Q: What surface of the target does the binder cover?

A: The target is EspL, an ESX-1 secretion-associated protein from Mycobacterium tuberculosis. The binder covers a largely hydrophobic patch formed by strands, loops and neighboring helices. All structures and outcomes here are computed, and none has been tested experimentally.

Q: The target sequence is MSMDELDPHVARALTLAARFQSALDGTLNQMNNGSFRATDEAETVEVTINGHQWLTGLRIEDGLLKKLGAEAVAQRVNEALHNAQAAASAYNDAAGEQLTAALSAMSRAMNEGMA

The starting design, a 76-residue minibinder, is GNYKLIEIREISREELLELLEEFEEEGDVEPFAEISEEEVESADEFWLFRFEDEDGNVIFLLIAGNGAYLAAFREN

Predicted starting complex, target first:
């Protein structure tokens, strides 16, 4: 049976589902392409992660390893990394809230179309 | 997941080159930037950084003493 012969409510529901899938795919792409940068308090280390929290960049102030040694630099790297991960988590939470809001809006539009 | 740096150790240039060859053959290589031959030739210190997340995934970074990123690899 073709889409043209479907009950208008069923045809609308299929259209809304397709639009939701497209929005979901777009949101996942934004999360995959996201970049989150943060530093330690002294701004001597900068870390970059993507939306999957994969480490994609690390910058250490020139000479810092010789000046402070490995243990102190590791603490600064971990501070910067913690800050970047917090930012990424906040972004992912907001994206999830947007998807939930989009689903709710589509559900309301479906119900209104049935009325 | 959430990575934490758990180990830093200094490595020789010979060990660096062996690790680069090994990681390119066995692991997923996540390119951050192309390795600069100039930075490798001009650096006199090399460091291996090991990160782990809460699920046991491991990332290694190879870094020159001037802080330049050389390569990254994922294990698991």
């Amino acid at each position: 049976m073709s889409m043209d012969e479907l009950d208008p409510h069923v045809a609308r529901a299929l259209t809304l589902a397709a639009r939701f899938q497209s929005a979901l795919d777009g949101t996942l792409n934004q999360m995959n392409n996201g970049s989150f940068r943060a530093t330690d308090e002294a701004e001597t280390v900068e870390v970059t992660i993507n939306g999957h929290q994969w480490l994609t960049g690390l910058r250490i102030e020139d000479g810092l390893l010789k000046k402070l040694g490995a243990e102190a630099v590791a603490q600064r790297v971990n501070e910067a990394l913690h800050n970047a991960q917090a930012a990424a988590s906040a972004y992912n939470d907001a994206a999830g809230e947007q998807l939930t809001a989009a689903l709710s809006a589509m559900s309301r539009a479906m119900n209104e179309g049935m009325a | 997941g959430n990575y934490k740096l758990i180990e830093i150790r200094e490595i020789s240039r010979e060990e660096l080159l062996e690790l680069l060859e090994e990681f390119e053959e066995e692991g997923d290589v996540e390119p951050f930037a192309e390795i600069s031959e100039e930075e490798v030739e001009s650096a006199d210190e090399f460091w291996l950084f090991r990160f782990e997340d809460e699920d046991g995934n491991v990332i290694f970074l190879l870094i020159a003493g001037n802080g330049a990123y050389l390569a990254a690899f994922r294990e698991n």

How do they meet?

A: The binder's first strand, through Leu5 and Ile8, lies along the target helix carrying Ala70, Ala74 and Val77. Its Trp47, Phe49, Phe51, Leu61 and Ile63 cover target residues including Leu55, Leu58, Ile60 and Leu65. Each step mutates the template, the best design so far, and is compared with it.

Q: What happens with Y3H and K4Q?

A: Computed binding goes down. Binder Tyr3 normally makes a backbone hydrogen bond to target Gln85, while binder Lys4 grazes target Asn78 and Leu81. The variant has no reliable placement, so the cause is unclear.

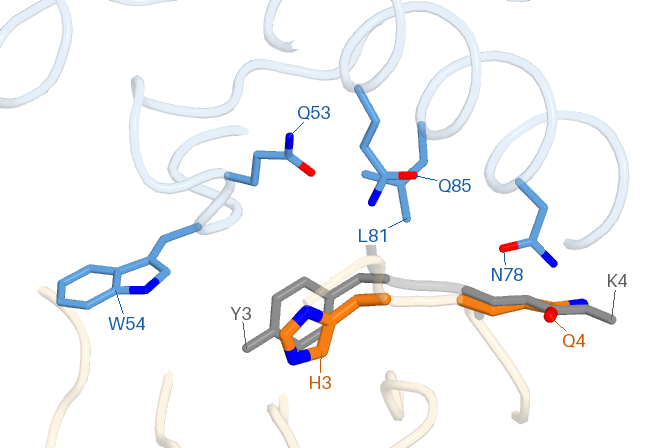
Y3H and K4Q near target Asn78, Leu81 and Gln85, with old side chains gray, new ones orange and target residues blue. Only one of the repeated predictions is pictured each time, with dashes for its possible hydrogen bonds; the text counts only contacts that most of the models share.

Q: And I63F, in the third strand?

A: It is predicted to bind worse. Binder Ile63 rests against target Leu58, and with phenylalanine no dependable pose emerges. The ring may be hard to accommodate in this template.

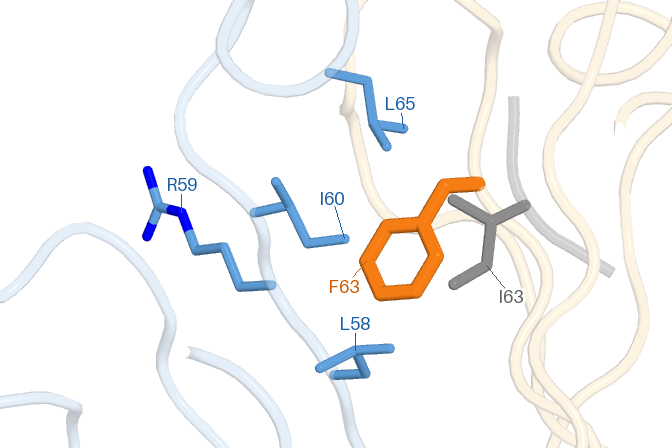
I63F laid onto the earlier pose, near target Leu58, Ile60 and Leu65.

Q: What about L5F?

A: This is expected to be a weaker binder. Its Leu5 fits against target Ala74 and Val77, with a backbone hydrogen bond to Asn78. The variant's pose is uncertain, perhaps because a ring is too bulky so close to the helix.

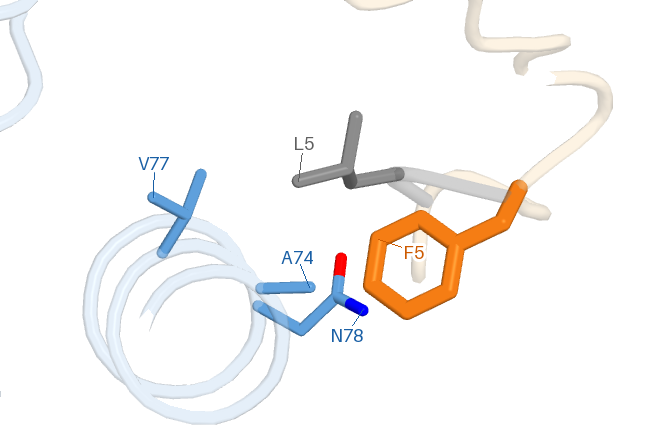
L5F laid onto the earlier pose, beside target Ala74, Val77 and Asn78.

Q: How do K4R and L16M fare?

A: Computed binding goes up sharply, and this becomes the template. Binder Arg4 only brushes target Asn78 and Leu81, as lysine does, and helix position 16 has no lasting target contact either way. Binder Phe32 gains target Gly57, while binder Ile63 loosens from target Leu58. These small changes do not explain the gain.

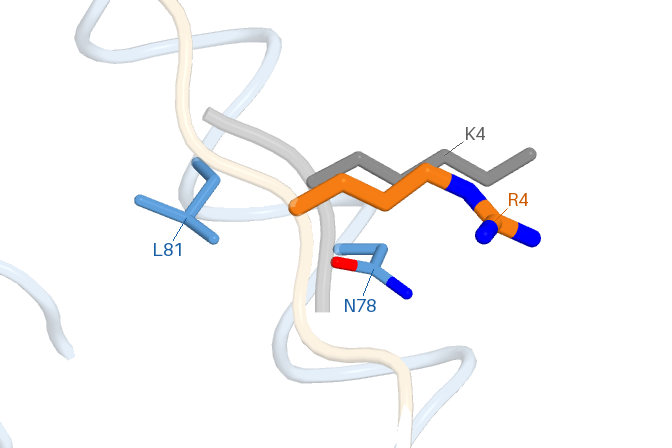
K4R beside target Asn78 and Leu81.

Q: What do E10V and R74Y do?

A: The design is predicted to bind far worse and cannot be placed reliably. In the template, binder Glu10 has no stable target contact, and binder Arg74 leans on target Trp54. Either lost charge could matter.

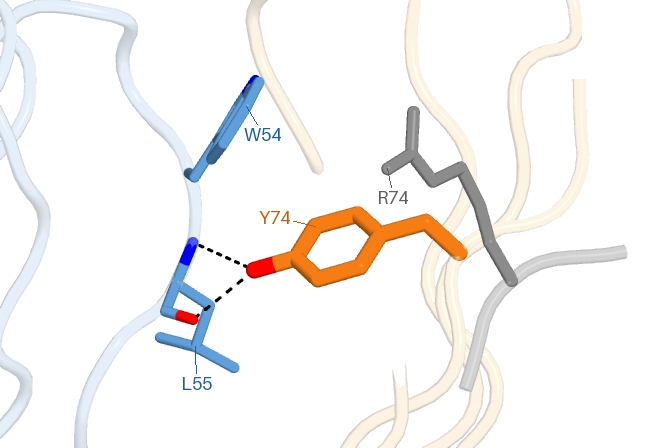
R74Y near target Trp54 and Leu55.

Q: And R4L with L5I?

A: Computed binding goes down steeply, leaving no trustworthy pose. The pair removes the binder's arginine near target Asn78 and Leu81 and reshapes its contact with target Ala74 and Val77. Isoleucine branches nearer the backbone and may fit poorly, though R4L could also be responsible.

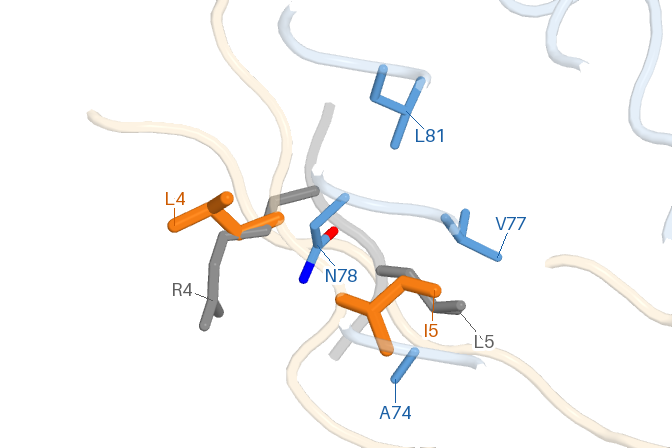
R4L and L5I near target Ala74, Val77, Asn78 and Leu81.

Q: What comes of N2E and W47F?

A: A weaker binder is expected. Binder residue 2 still touches target Gln85, and residue 47 still meets target Leu65. The smaller ring may bury less surface, but the contacts do not settle it.

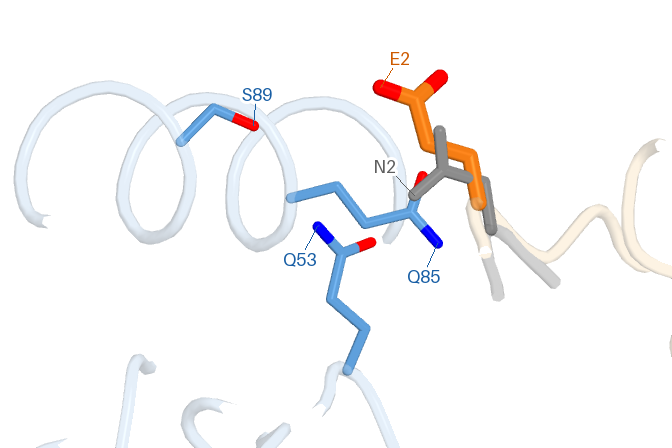
N2E near target Gln53, Gln85 and Ser89.

Q: What about I63F together with A68P?

A: The design is predicted to bind better, and both mutations are carried forward. Where binder Ile63 only skims target Leu58, Phe63 reaches target Ile60. Binder residue 68, in the fourth strand, stays in faint contact with target Leu58. Target Lys66 gains a salt bridge from binder Glu10 and contact with binder Trp47. Since I63F alone lowers computed binding in the starting design, its value probably depends on the proline or the template's other mutations.

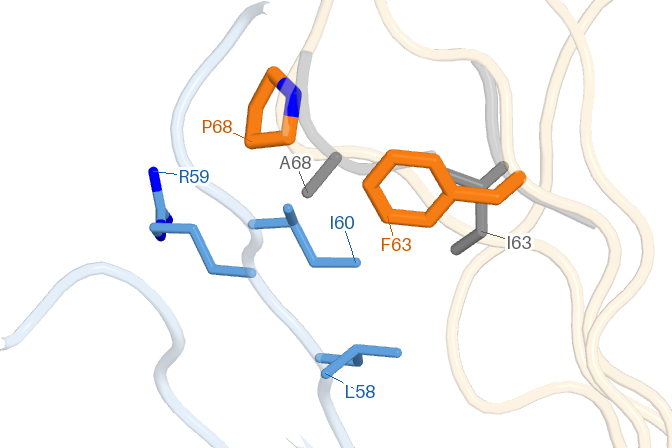
I63F and A68P near target Leu58, Arg59 and Ile60.

Q: How about F32N and L61M?

A: Computed binding goes down. Binder Phe32 covers target Thr56 and Gly57 from a loop, and asparagine gives that up. Binder Met61 keeps target Leu58 and adds Leu55, but binder Trp47 loses target Lys66. The new contacts apparently cannot offset the losses.

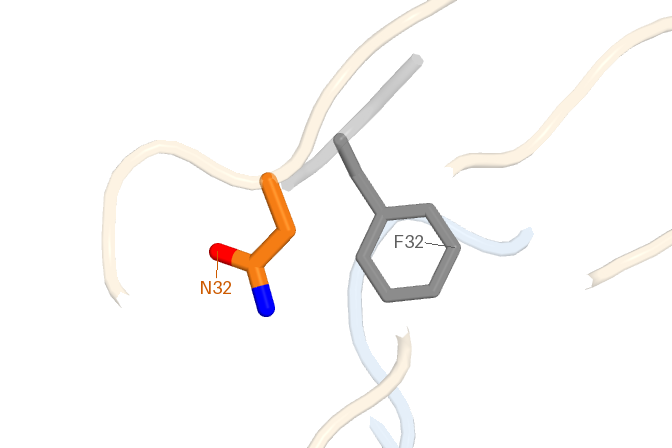
F32N, with the old binder laid onto the new pose and no target residue close enough to draw.

Q: And E10Q with F51M?

A: This is expected to be a much weaker binder. Its neutral Gln10 loses the salt bridge to target Lys66. Its Phe51 spans target Leu55, Val77 and Leu81, whereas methionine retains only Leu81. Both the charge and the broad ring plausibly matter.

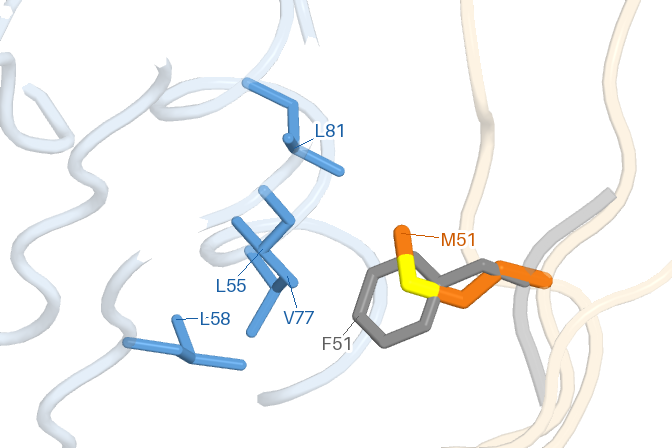
F51M among target Leu55, Leu58, Val77 and Leu81.

Q: What follows from L5V and F49Y?

A: The variant is predicted to bind much worse. Binder Val5 keeps leucine's contacts, and binder Tyr49 still meets target Leu58 and Ile60. However, the pose shifts, and binder Glu10 and Trp47 both lose target Lys66. A shorter side chain or a hydroxyl amid hydrophobic residues might displace the binder.

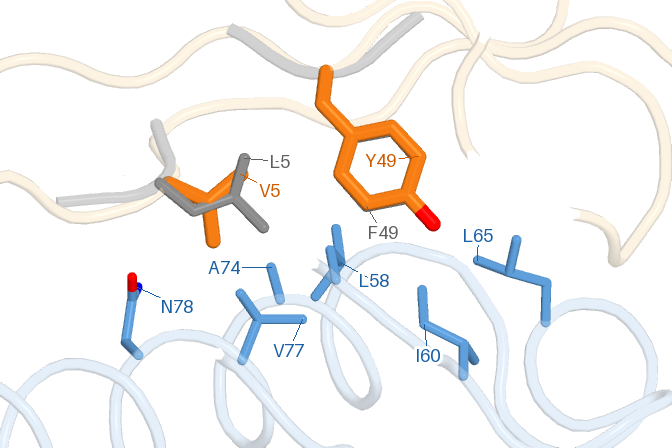
L5V and F49Y near target Leu58, Ile60, Ala74 and Val77.

Q: What about E45M and L70S?

A: Computed binding is about unchanged, so the template stays. Binder Met45 still touches target Lys66 and removes a negative charge close to target Asp62. That relief may be offset by binder Glu10 and Trp47 losing the lysine. Binder position 70 has no regular contact either way.

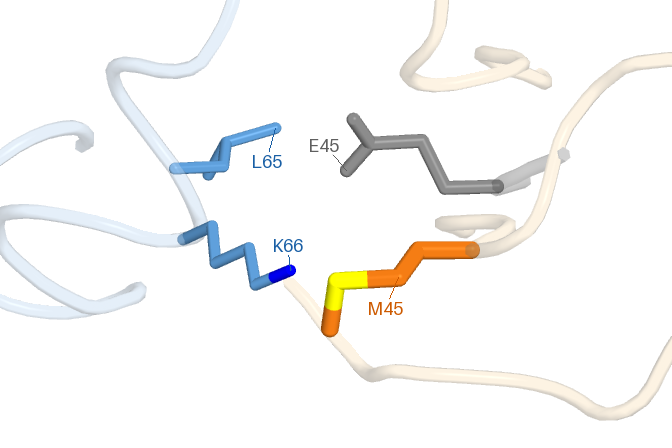
E45M beside target Leu65 and Lys66.

Q: And P68A with R74A?

A: The design is predicted to bind worse. Binder residue 68 loses its faint touch on target Leu58, while binder residue 74 has no persistent contact before or after. The contacts explain little, so the effect may lie in the binder's own shape.

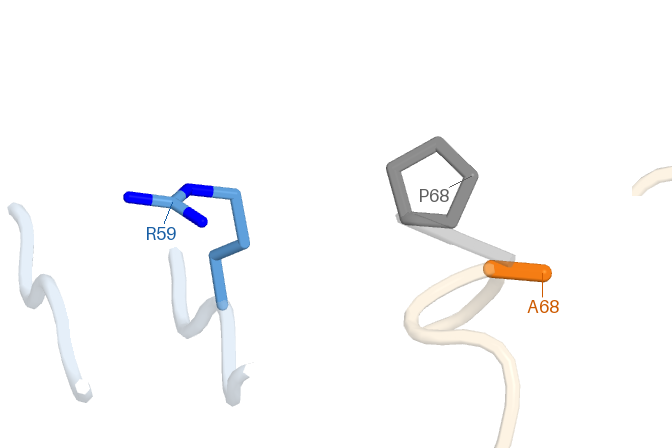
P68A near target Arg59.

Q: What does L61F do alone?

A: Computed binding goes down. Binder Phe61 adds target Leu55 to the existing Leu58 contact, and binder Phe51 also reaches that Leu58. The ring may crowd the interface; extra contacts need not mean a better fit.

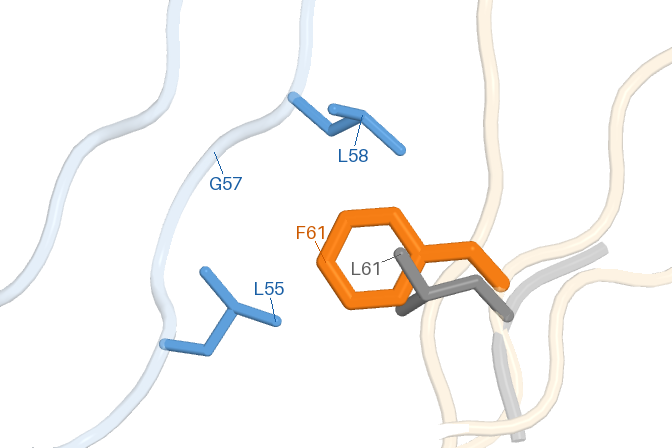
L61F beside target Leu55, Gly57 and Leu58.

Q: How do F51L and P68G fare?

A: A far weaker binder is expected, with no reliable pose. Leucine offers less surface than binder Phe51 to target Leu55, Val77 and Leu81, and glycine frees a backbone that proline restrains. Either could contribute.

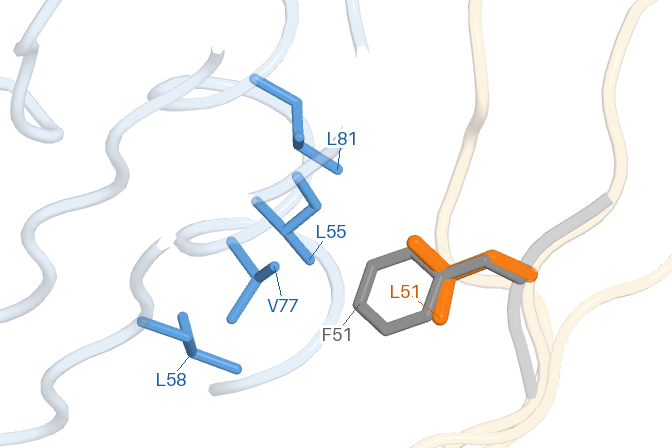
F51L among target Leu55, Leu58, Val77 and Leu81.

Q: What about F32N by itself?

A: It is predicted to bind worse. The binder again loses its cover over target Thr56 and Gly57, and its Trp47 leaves target Lys66, although its Asn66 gains a hydrogen bond to target Asp62. This isolates Phe32 as useful, probably for its broad nonpolar face.

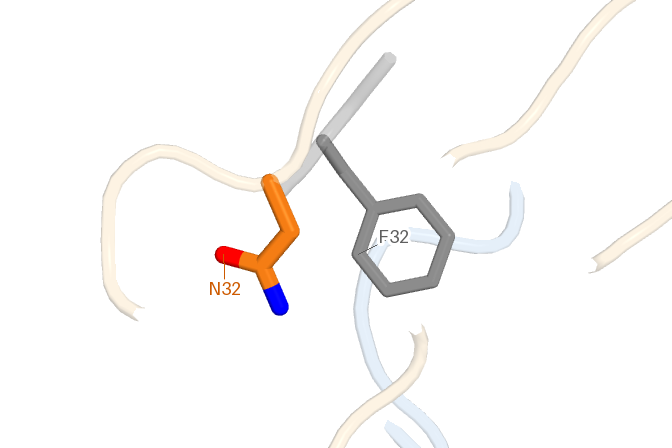
F32N alone, with the old binder laid onto the new pose and no target residue near enough to draw.

Q: And E30Y, in a nearby loop position?

A: Computed binding goes up, giving a new template. Binder Glu30 has no steady partner on the target, but tyrosine lies against target Trp54 and hydrogen-bonds to the backbone of Leu55. Binder Ile59 also gains that tryptophan. A ring with a polar tip seems well suited to an aromatic residue beside accessible backbone.

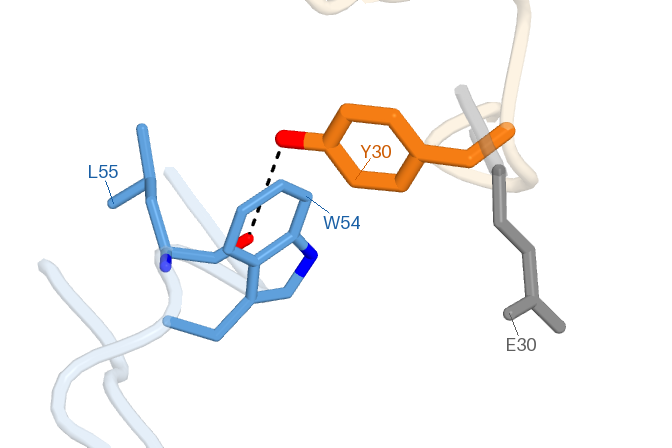
E30Y beside target Trp54 and Leu55.

Q: What happens with L5S and Y30V?

A: The design is predicted to bind far worse. Small, polar binder Ser5 loses target Ala74, Val77 and Asn78, and binder Val30 loses target Trp54 and Leu55. Binder Ile6 now meets target Val77 and Asn78, and binder Tyr3 loses its bond to target Gln85, suggesting that the first strand slips.

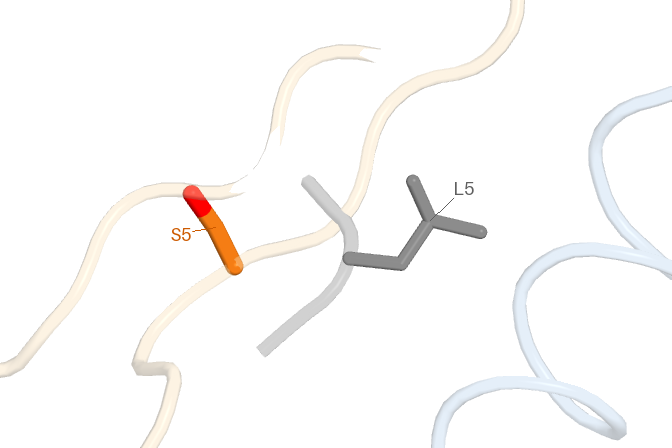
L5S, with the old binder laid onto the new pose and no target residue within drawing range.

Q: And F73W?

A: Computed binding stays about level, and the template is kept. Either ring in the binder's fourth strand touches target Trp54, so the extra size seems to add little.

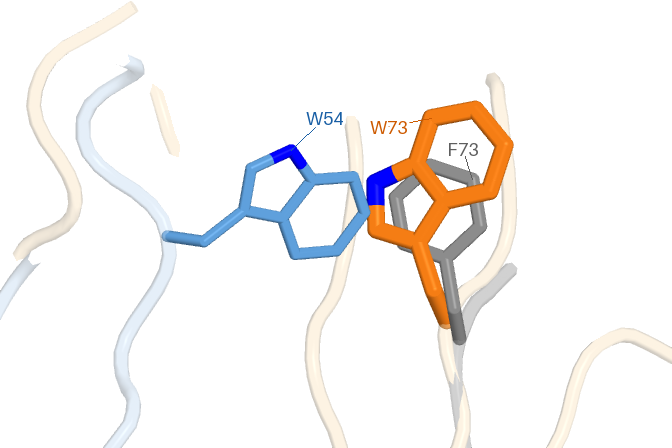
F73W beside target Trp54.

Q: Which design is best overall?

A: The one carrying K4R, L16M, E30Y, I63F and A68P. It is predicted to bind far better than the start, with a confidently modelled interface.

Its sequence is GNYRLIEIREISREEMLELLEEFEEEGDVYPFAEISEEEVESADEFWLFRFEDEDGNVIFLLFAGNGPYLAAFREN

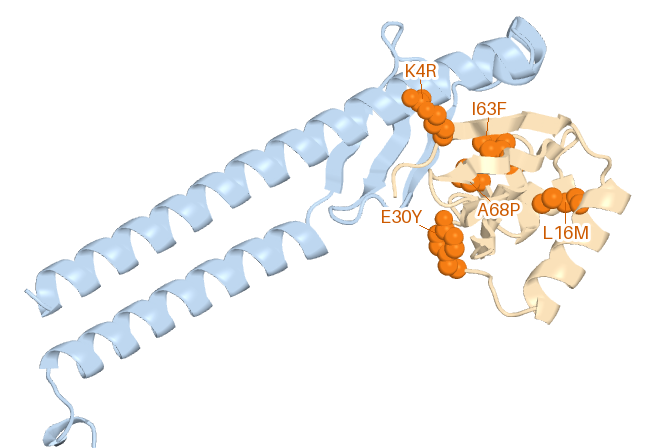
The final complex, with the target pale blue, the binder pale orange and side chains that differ from the start as orange spheres.

Q: What does this target want from a binder?

A: The predictions favor a close-fitting hydrophobic face with polar contacts at its edges. Binder Leu5 and Ile8 follow the target helix around Ala74. Binder Trp47, Phe49, Phe51, Leu61 and Phe63 cover the target's leucines and Ile60, though Phe63 seems to depend on context. The binder's loops supply Phe32 over target Thr56 and Gly57, and Tyr30 for target Trp54 and the Leu55 backbone. An acidic binder Glu10 complements target Lys66. Binder Arg4, Met16 and Pro68 come with predicted gains, but their separate roles are unresolved.

The predictions disfavor a ring at binder position 5 or 61 and asparagine at 32. Other replacements of Leu5, and smaller side chains at 47 or 51, also look unfavorable, although those appear only in paired mutations.